The target is a Nudix hydrolase domain-containing protein.

Target sequence: MALFNVRVYGILLDSQKRILVSDEFIRGNYFTKFPGGGLEFGEGTRDCLKREFKEETNLDVTIGDHIYTTDFFQISAFNNVDQIISIYYFAYAAEPIPLATKTALFDFQPHQVADPKGESEVFRWIAWKDLKEESVSLPIDKVVVKMLKEGKIPIKVRSIH

Starting minibinder sequence: MLRDKLTPFEKEMADRILAAMIRGNASEVQALFQELKEQGEDQAAVHAAVKEMNREYQERRRR

Structure prediction before any mutation:
Amino acid sequence: MALFNVRVYGILLDSQKRILVSDEFIRGNYFTKFPGGGLEFGEGTRDCLKREFKEETNLDVTIGDHIYTTDFFQISAFNNVDQIISIYYFAYAAEPIPLATKTALFDFQPHQVADPKGESEVFRWIAWKDLKEESVSLPIDKVVVKMLKEGKIPIKVRSIH
Amino acid sequence: MLRDKLTPFEKEMADRILAAMIRGNASEVQALFQELKEQGEDQAAVHAAVKEMNREYQERRRR
């Protein structure tokens, strides 16, 4: 049975104008995505994103302005059955941000990619000047990158305490 | 060198993957690993080789 699957993602910029991405290995496939995940029944979309950031990065983020909600049909890249609605917000974290990150693209340890049925992630910063549509893997994320780089969404870089 | 242990096809793919990683092109890297998977190639061996190649690339740039 096909279901609606609502996904919520965060655009986290630091004071150096770097954007946080997740490099993921999911059952033999490599993806660069923004942090986030599936909305659960009983929570709002902003609370969902706070929960996902806490789970994935252990960061306590503040959720900022809404950026985009998809208005076209999309099917899940992972199961080819579910219809996806993707929602994007800005997110902010207190600096210095205590998150271990990699500098190289898809910089996994061997054990992280050894199981073809497994899932792994590492985090990486991308400097704003280097961010491009090809920096991310999924069509929806590319749309958001294009919107950000074309200046149609006000960019606010701040730290919170 | 882990690259030397790859098949000729895997070596070609590893070289292309490294080039894409240096350019920050996650889409191209994703597509190349997907092609390896679809052809039944050893993704893990190619990944390990590319990680070693990238480390050496970065070390050369410091010299």

All structures and outcomes here are computed predictions, and none has been tested by experiment.

Trial 1 swaps the binder's Gln30→Phe, which is predicted to be strongly destabilizing for binding. Gln30, in helix 2, rests against target Tyr30 and Phe31. Phenylalanine keeps Phe31 and reaches Ser137 but gives up Tyr30, and binder Ser27 loses a hydrogen bond to the target's Val136 backbone. A bulky ring with no polar group seems a poor fit here.

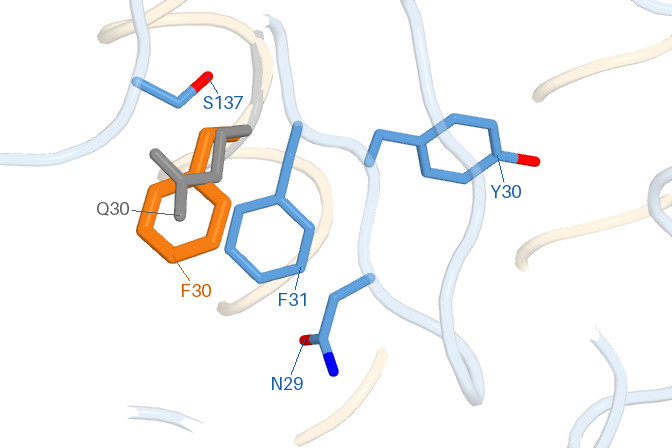
Gln30→Phe near target Tyr30, Phe31 and Ser137, with the old side chain gray, the new one orange and target residues blue. Throughout, dashed lines are the polar contacts of just the one model drawn; the description keeps to bonds found in a majority of the models.

In trial 2, the Val29→Phe, Lys37→Arg and Gln43→Ala variant performs worse than the parent in the prediction. Phe29 adds contact with target Tyr30, and Arg37 bonds to the target backbone at Gly28 instead of Arg27. Ala43, in helix 3, cannot make glutamine's hydrogen bond to Gly28. That loss may outweigh the added packing, though the swaps cannot be separated.

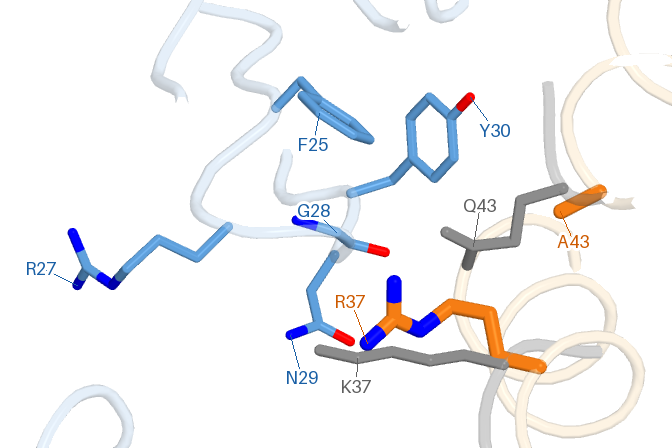
Lys37→Arg and Gln43→Ala near target Arg27, Gly28 and Tyr30.

With Lys51→Gly in trial 3, modelled binding suffers badly. From helix 3, the lysine forms a salt bridge with target Asp107 and leans on Phe108. Glycine does neither and may also loosen the helix. The starting design remains the parent.

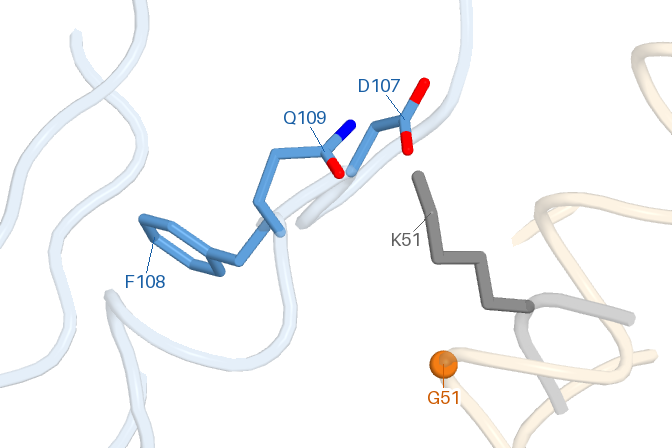
Lys51→Gly near target Asp107 and Phe108.

Given Gln30→His in trial 4, affinity is expected to increase. Histidine touches target Phe31 and Ser137, as phenylalanine did, but also forms a hydrogen bond with the Tyr30 backbone. Combining a flat ring with a polar nitrogen probably suits this site. Binder Lys51 also gains a bond to the target's Phe108 backbone. This variant becomes the parent.

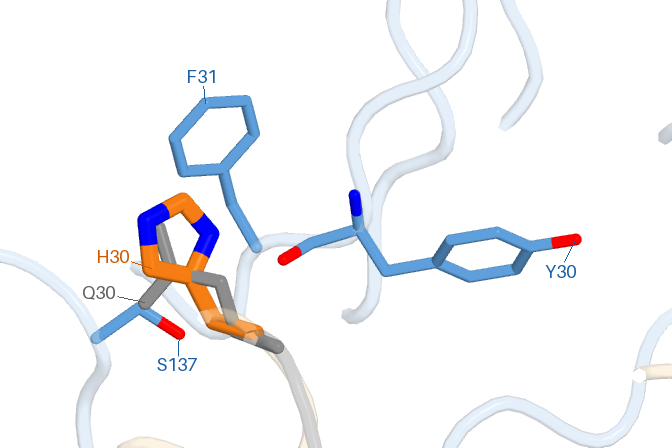
Gln30→His near target Tyr30, Phe31 and Ser137.

In trial 5, Glu12→Asp, Lys37→Ser and Lys51→Ala sharply reduce predicted binding. Binder position 12 has no stable contact before or after. Ser37 loses the lysine's hold on target Arg27 and Gly28, while Ala51 trades the Asp107 salt bridge and Phe108 bond for contact with Pro110. The binder shifts on the target, plausibly because two polar anchors go at once.

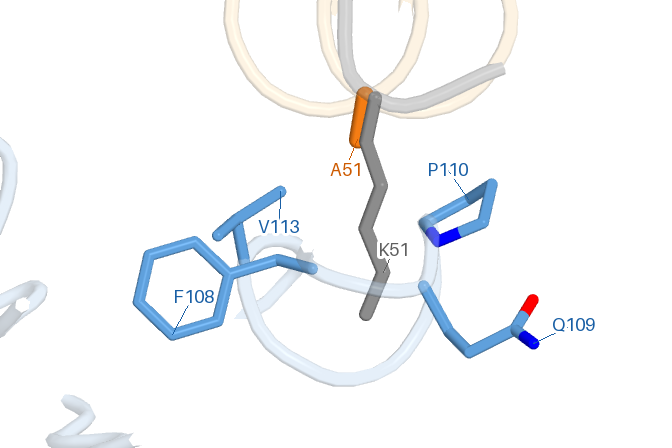
Lys51→Ala near target Phe108 and Pro110, with the old binder laid onto the new pose.

For Ser27→Leu in trial 6, the computed effect on binding is unfavorable. Near the start of helix 2, leucine preserves the backbone hydrogen bond with target Glu134 and adds packing against Ser137. It lacks serine's hydroxyl, however, and the bond to target Lys142 disappears. That polar link appears to be worth more than extra nonpolar surface.

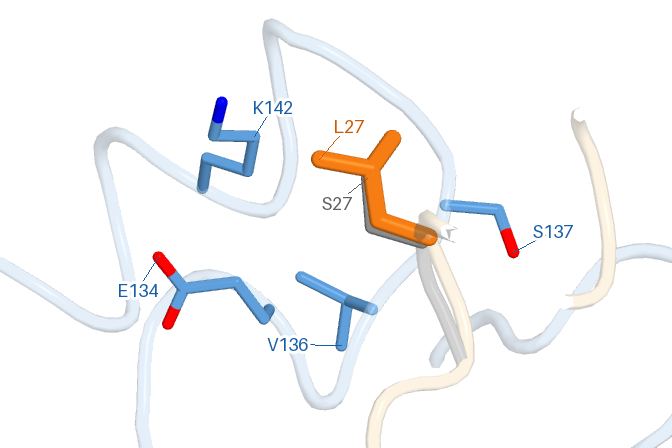
Ser27→Leu near target Glu134, Ser137 and Lys142.

Trial 7 makes the swap Arg23→Met, which is predicted to be roughly neutral for binding. This helix 1 residue bonds to target Lys132 through its backbone, and methionine does the same, so the side chain seems to matter little. The parent retains Arg23.

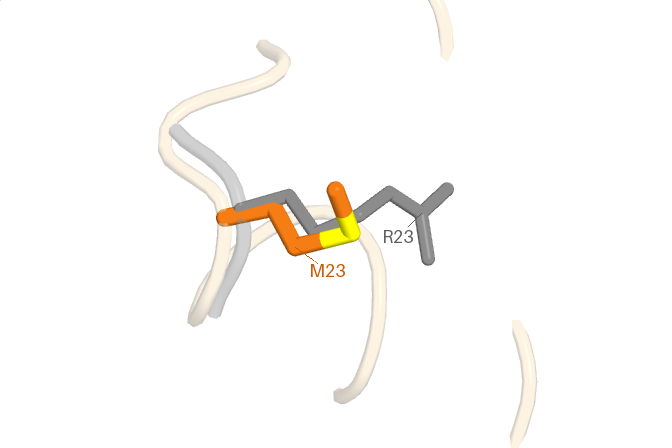
Arg23→Met, with no target residue close enough to be drawn.

In trial 8, the His30→Gln, Gln43→Met and His47→Val variant fares far worse than the parent in the model. No reliable bound arrangement emerges. In the parent, these three residues bond to the target backbone at Tyr30, Gly28 and Phe106, respectively, and His47 in helix 3 also lies against Tyr30, Phe108 and Val113. Methionine and valine side chains cannot supply such bonds, which may contribute.

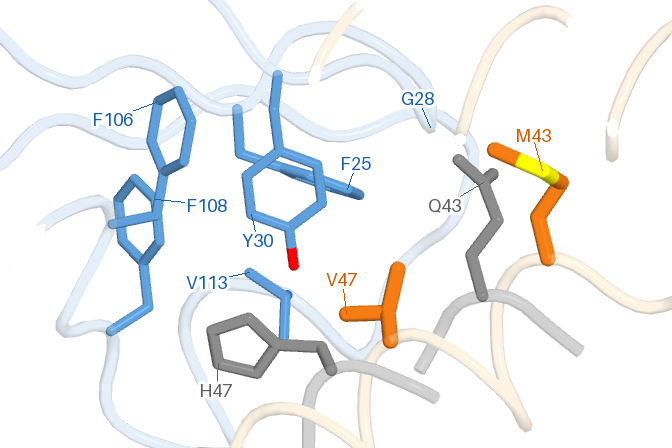
His47→Val and Gln43→Met near target Gly28, Tyr30, Phe106 and Phe108.

With Val29→Ile, His30→Asn and Lys37→Gly in trial 9, predicted binding is essentially unaffected. Ile29 touches target Leu105 as well as Phe106, and Asn30 preserves the hydrogen bond to the Tyr30 backbone. Gly37 loses the lysine's contacts with target Arg27 and Gly28, so these are either dispensable or offset by the other swaps. The parent is unchanged.

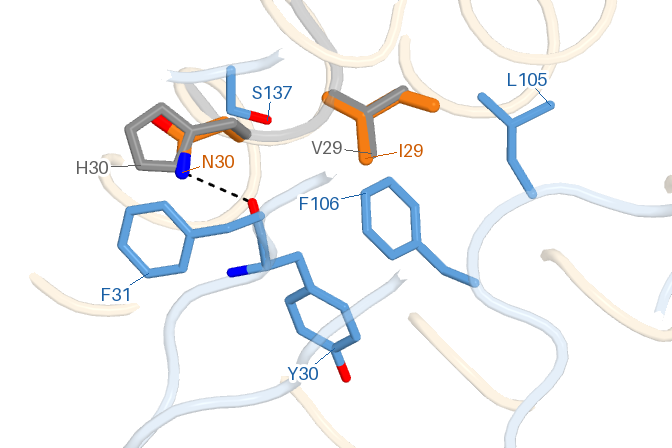
His30→Asn and Val29→Ile near target Tyr30, Phe31, Leu105 and Phe106.

Given His30→Leu, Phe33→Ile and His47→Met in trial 10, affinity is expected to decrease. Leu30 keeps only target Phe31, losing Ser137 and the Tyr30 backbone bond. Ile33, in helix 2, still meets target Tyr30. So does Met47, but without histidine's Phe108 and Val113 contacts or its Phe106 bond. Nonpolar chains seem unable to cover both the packing and bonding roles of the histidines.

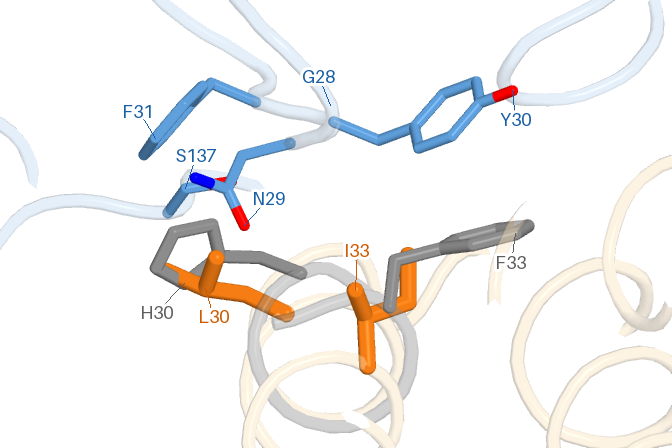
His30→Leu and Phe33→Ile near target Tyr30, Phe31 and Ser137.

In trial 11, Ala26→Glu, Lys37→Asn and Gln43→Lys greatly reduce modelled binding. The variant cannot be placed on the target with confidence. The parent's Ala26, at the start of helix 2, nestles against target Thr32 and Ser135 and shares a backbone bond with Glu134. A long, charged glutamate may not fit there, although the other swaps also alter both contacts with target Gly28.

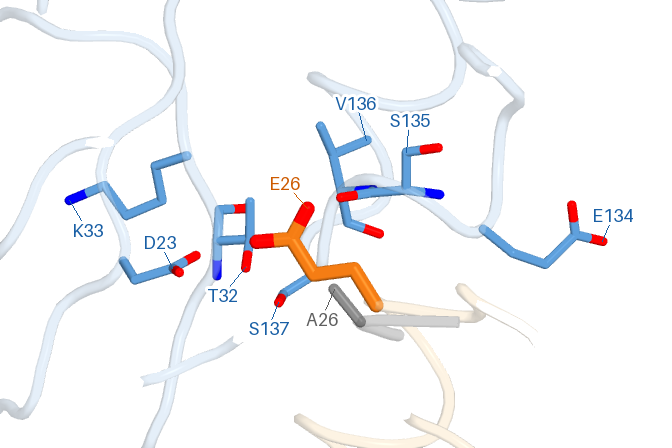
Ala26→Glu near target Thr32, Glu134 and Ser135, with the variant laid onto the parent's pose.

For Glu10→Gln, Phe33→His and Ala48→Val in trial 12, the computed effect on binding is favorable. Position 10, in helix 1, stays clear of the interface, and His33 lies against target Tyr30 as phenylalanine did. Val48, in helix 3, reaches target Pro110, where alanine made no lasting contact. Binder His47 gains a hydrogen bond to target Tyr30, though its Phe106 bond and Lys51's Phe108 bond are lost. The new nonpolar contact may help, but no swap is tested alone. All three carry forward into the new parent.

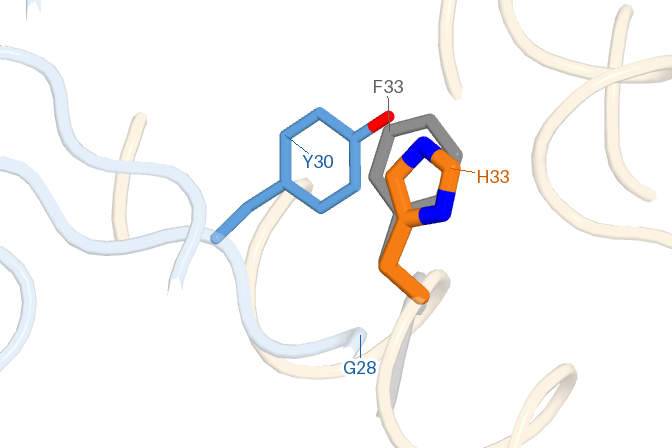
Phe33→His near target Gly28 and Tyr30.

Trial 13 combines Ala26→Pro, Lys37→Gln and Lys51→Ala, which together are predicted to be destabilizing for binding. Proline still touches target Leu105 and Phe106, but it has no amide hydrogen, and the backbone bond with Glu134 vanishes. Gln37 loses target Arg27 and Gly28, and Ala51 again exchanges the Asp107 salt bridge for Pro110 contact. The packing apparently cannot repay these polar losses.

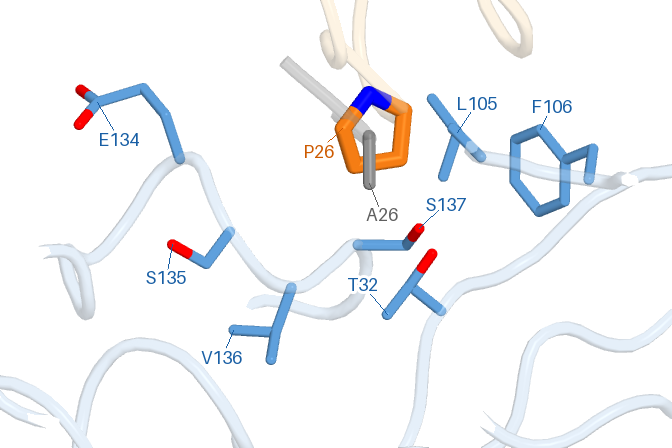
Ala26→Pro near target Leu105, Phe106 and Glu134.

In trial 14, the Gly24→Ser, His33→Leu and Gln43→Thr variant performs far worse than the parent in the prediction. Position 24, in the loop before helix 2, only grazes the target with either residue, and Leu33 keeps the contact with target Tyr30. The shorter Thr43 loses the hydrogen bond to target Gly28, and binder Arg23 and His47 lose theirs to Lys132 and Tyr30. The loop may also need glycine's flexibility, which contacts alone cannot show.

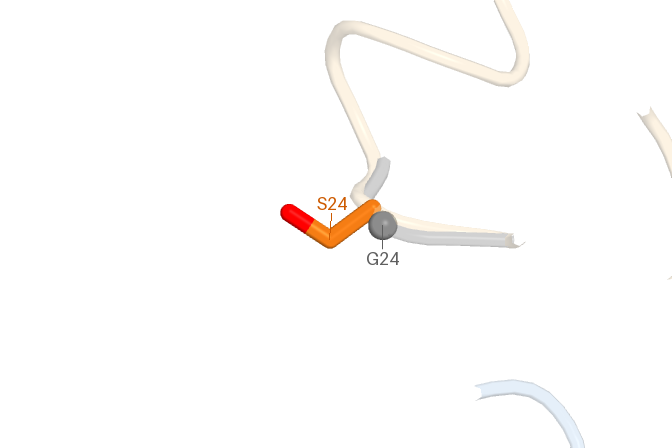
Gly24→Ser, with no target residue close enough to be drawn.

With Gly24→Asp, Ala26→Leu and Ala44→Lys in trial 15, modelled binding suffers severely. No dependable complex is obtained. In the parent, Ala26 fits against target Leu105, Phe106 and Ser135, while Gly24 skims Glu134 and its neighbors, and Ala44 in helix 3 skims Val113 and Ala114. Every replacement is larger, so crowding is plausible, as is repulsion between Asp24 and target Glu134.

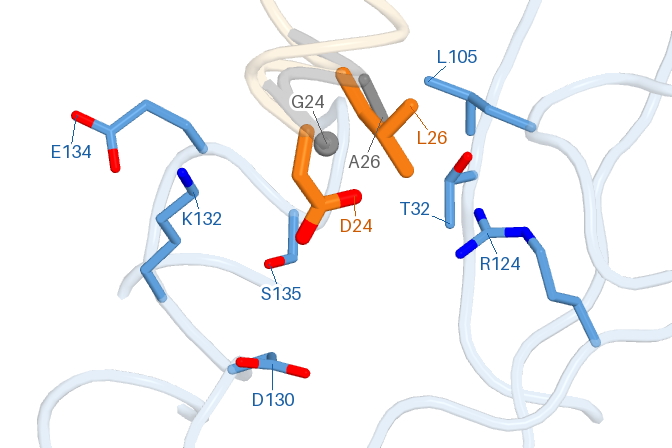
Ala26→Leu and Gly24→Asp near target Leu105, Glu134 and Ser135, with the variant laid onto the parent's pose.

Given His30→Gln, His47→Val and Lys51→Ala in trial 16, affinity is expected to fall. Gln30 loses the bond to the target's Tyr30 backbone and merely brushes the site. Val47 packs against target Phe25, Tyr30 and Val113 but drops the bonds to Tyr30 and Phe108, and Ala51 forfeits the Asp107 salt bridge. Nonpolar contact again seems a poor substitute for polar anchors.

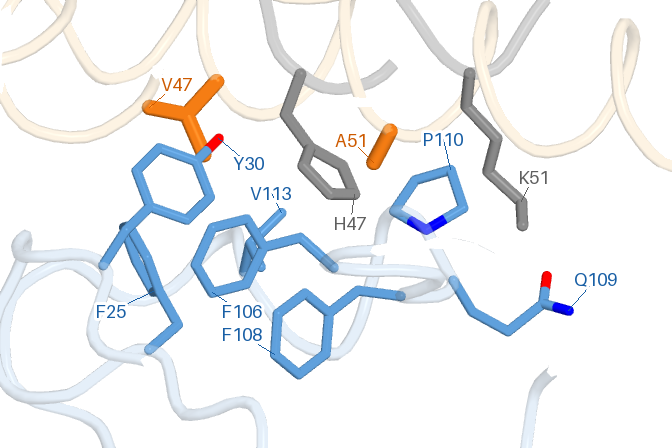
His47→Val and Lys51→Ala near target Phe25, Tyr30, Phe108 and Pro110.

In trial 17, Ala26→Gly, Ser27→Ile and Lys37→Thr steeply reduce predicted binding. The model finds no convincing placement. Glycine removes the methyl group beside target Leu105 and Phe106, isoleucine removes the hydroxyl that bonds to Lys142, and threonine is probably too short to reach Arg27. Their separate contributions are unknown.

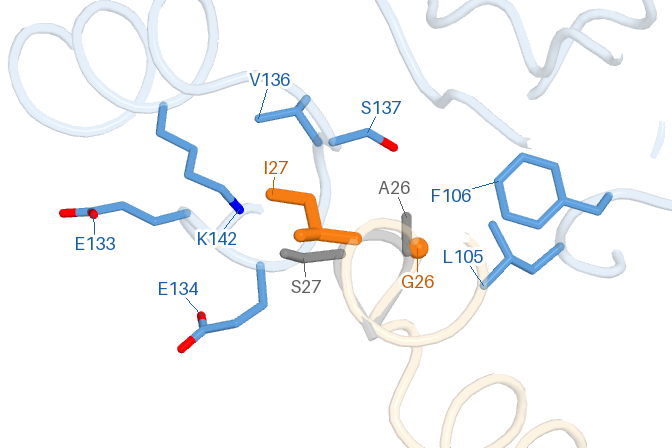
Ala26→Gly and Ser27→Ile near target Phe106, Glu134 and Lys142, with the variant laid onto the parent's pose.

The best design overall comes from trial 12 and carries Glu10→Gln, Gln30→His, Phe33→His and Ala48→Val. It is predicted to bind far better than the starting design, with a confidently modelled interface.

Final sequence: MLRDKLTPFQKEMADRILAAMIRGNASEVHALHQELKEQGEDQAAVHVAVKEMNREYQERRRR

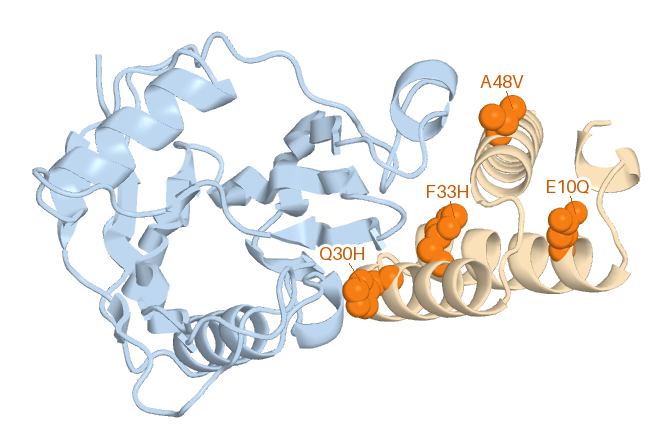
The final complex, with the target pale blue, the binder pale orange and side chains that differ from the start shown as orange spheres.

The predictions favor a binder that surrounds target Tyr30 and secures the neighboring surface with polar contacts from helices 2 and 3. Single swaps give the clearest guidance: histidine at binder position 30 to bond with the Tyr30 backbone, a small hydroxyl side chain at 27 for Lys142, and lysine at 51 for Asp107. Combined swaps suggest, less firmly, that asparagine can serve at 30. They also favor alanine at 26 against the target's Leu105, Phe106 and Glu134, glutamine at 43 for the Gly28 backbone, and histidine at 47 between Tyr30 and Phe108. Histidine at 33 and a modest nonpolar side chain at 48, facing target Pro110, belong to the best design, while 23 and possibly 37 tolerate change. The predictions disfavor nonpolar replacements at 27, 30, 43 and 47, shortening Lys51, and combinations that disturb Gly24 or Ala26.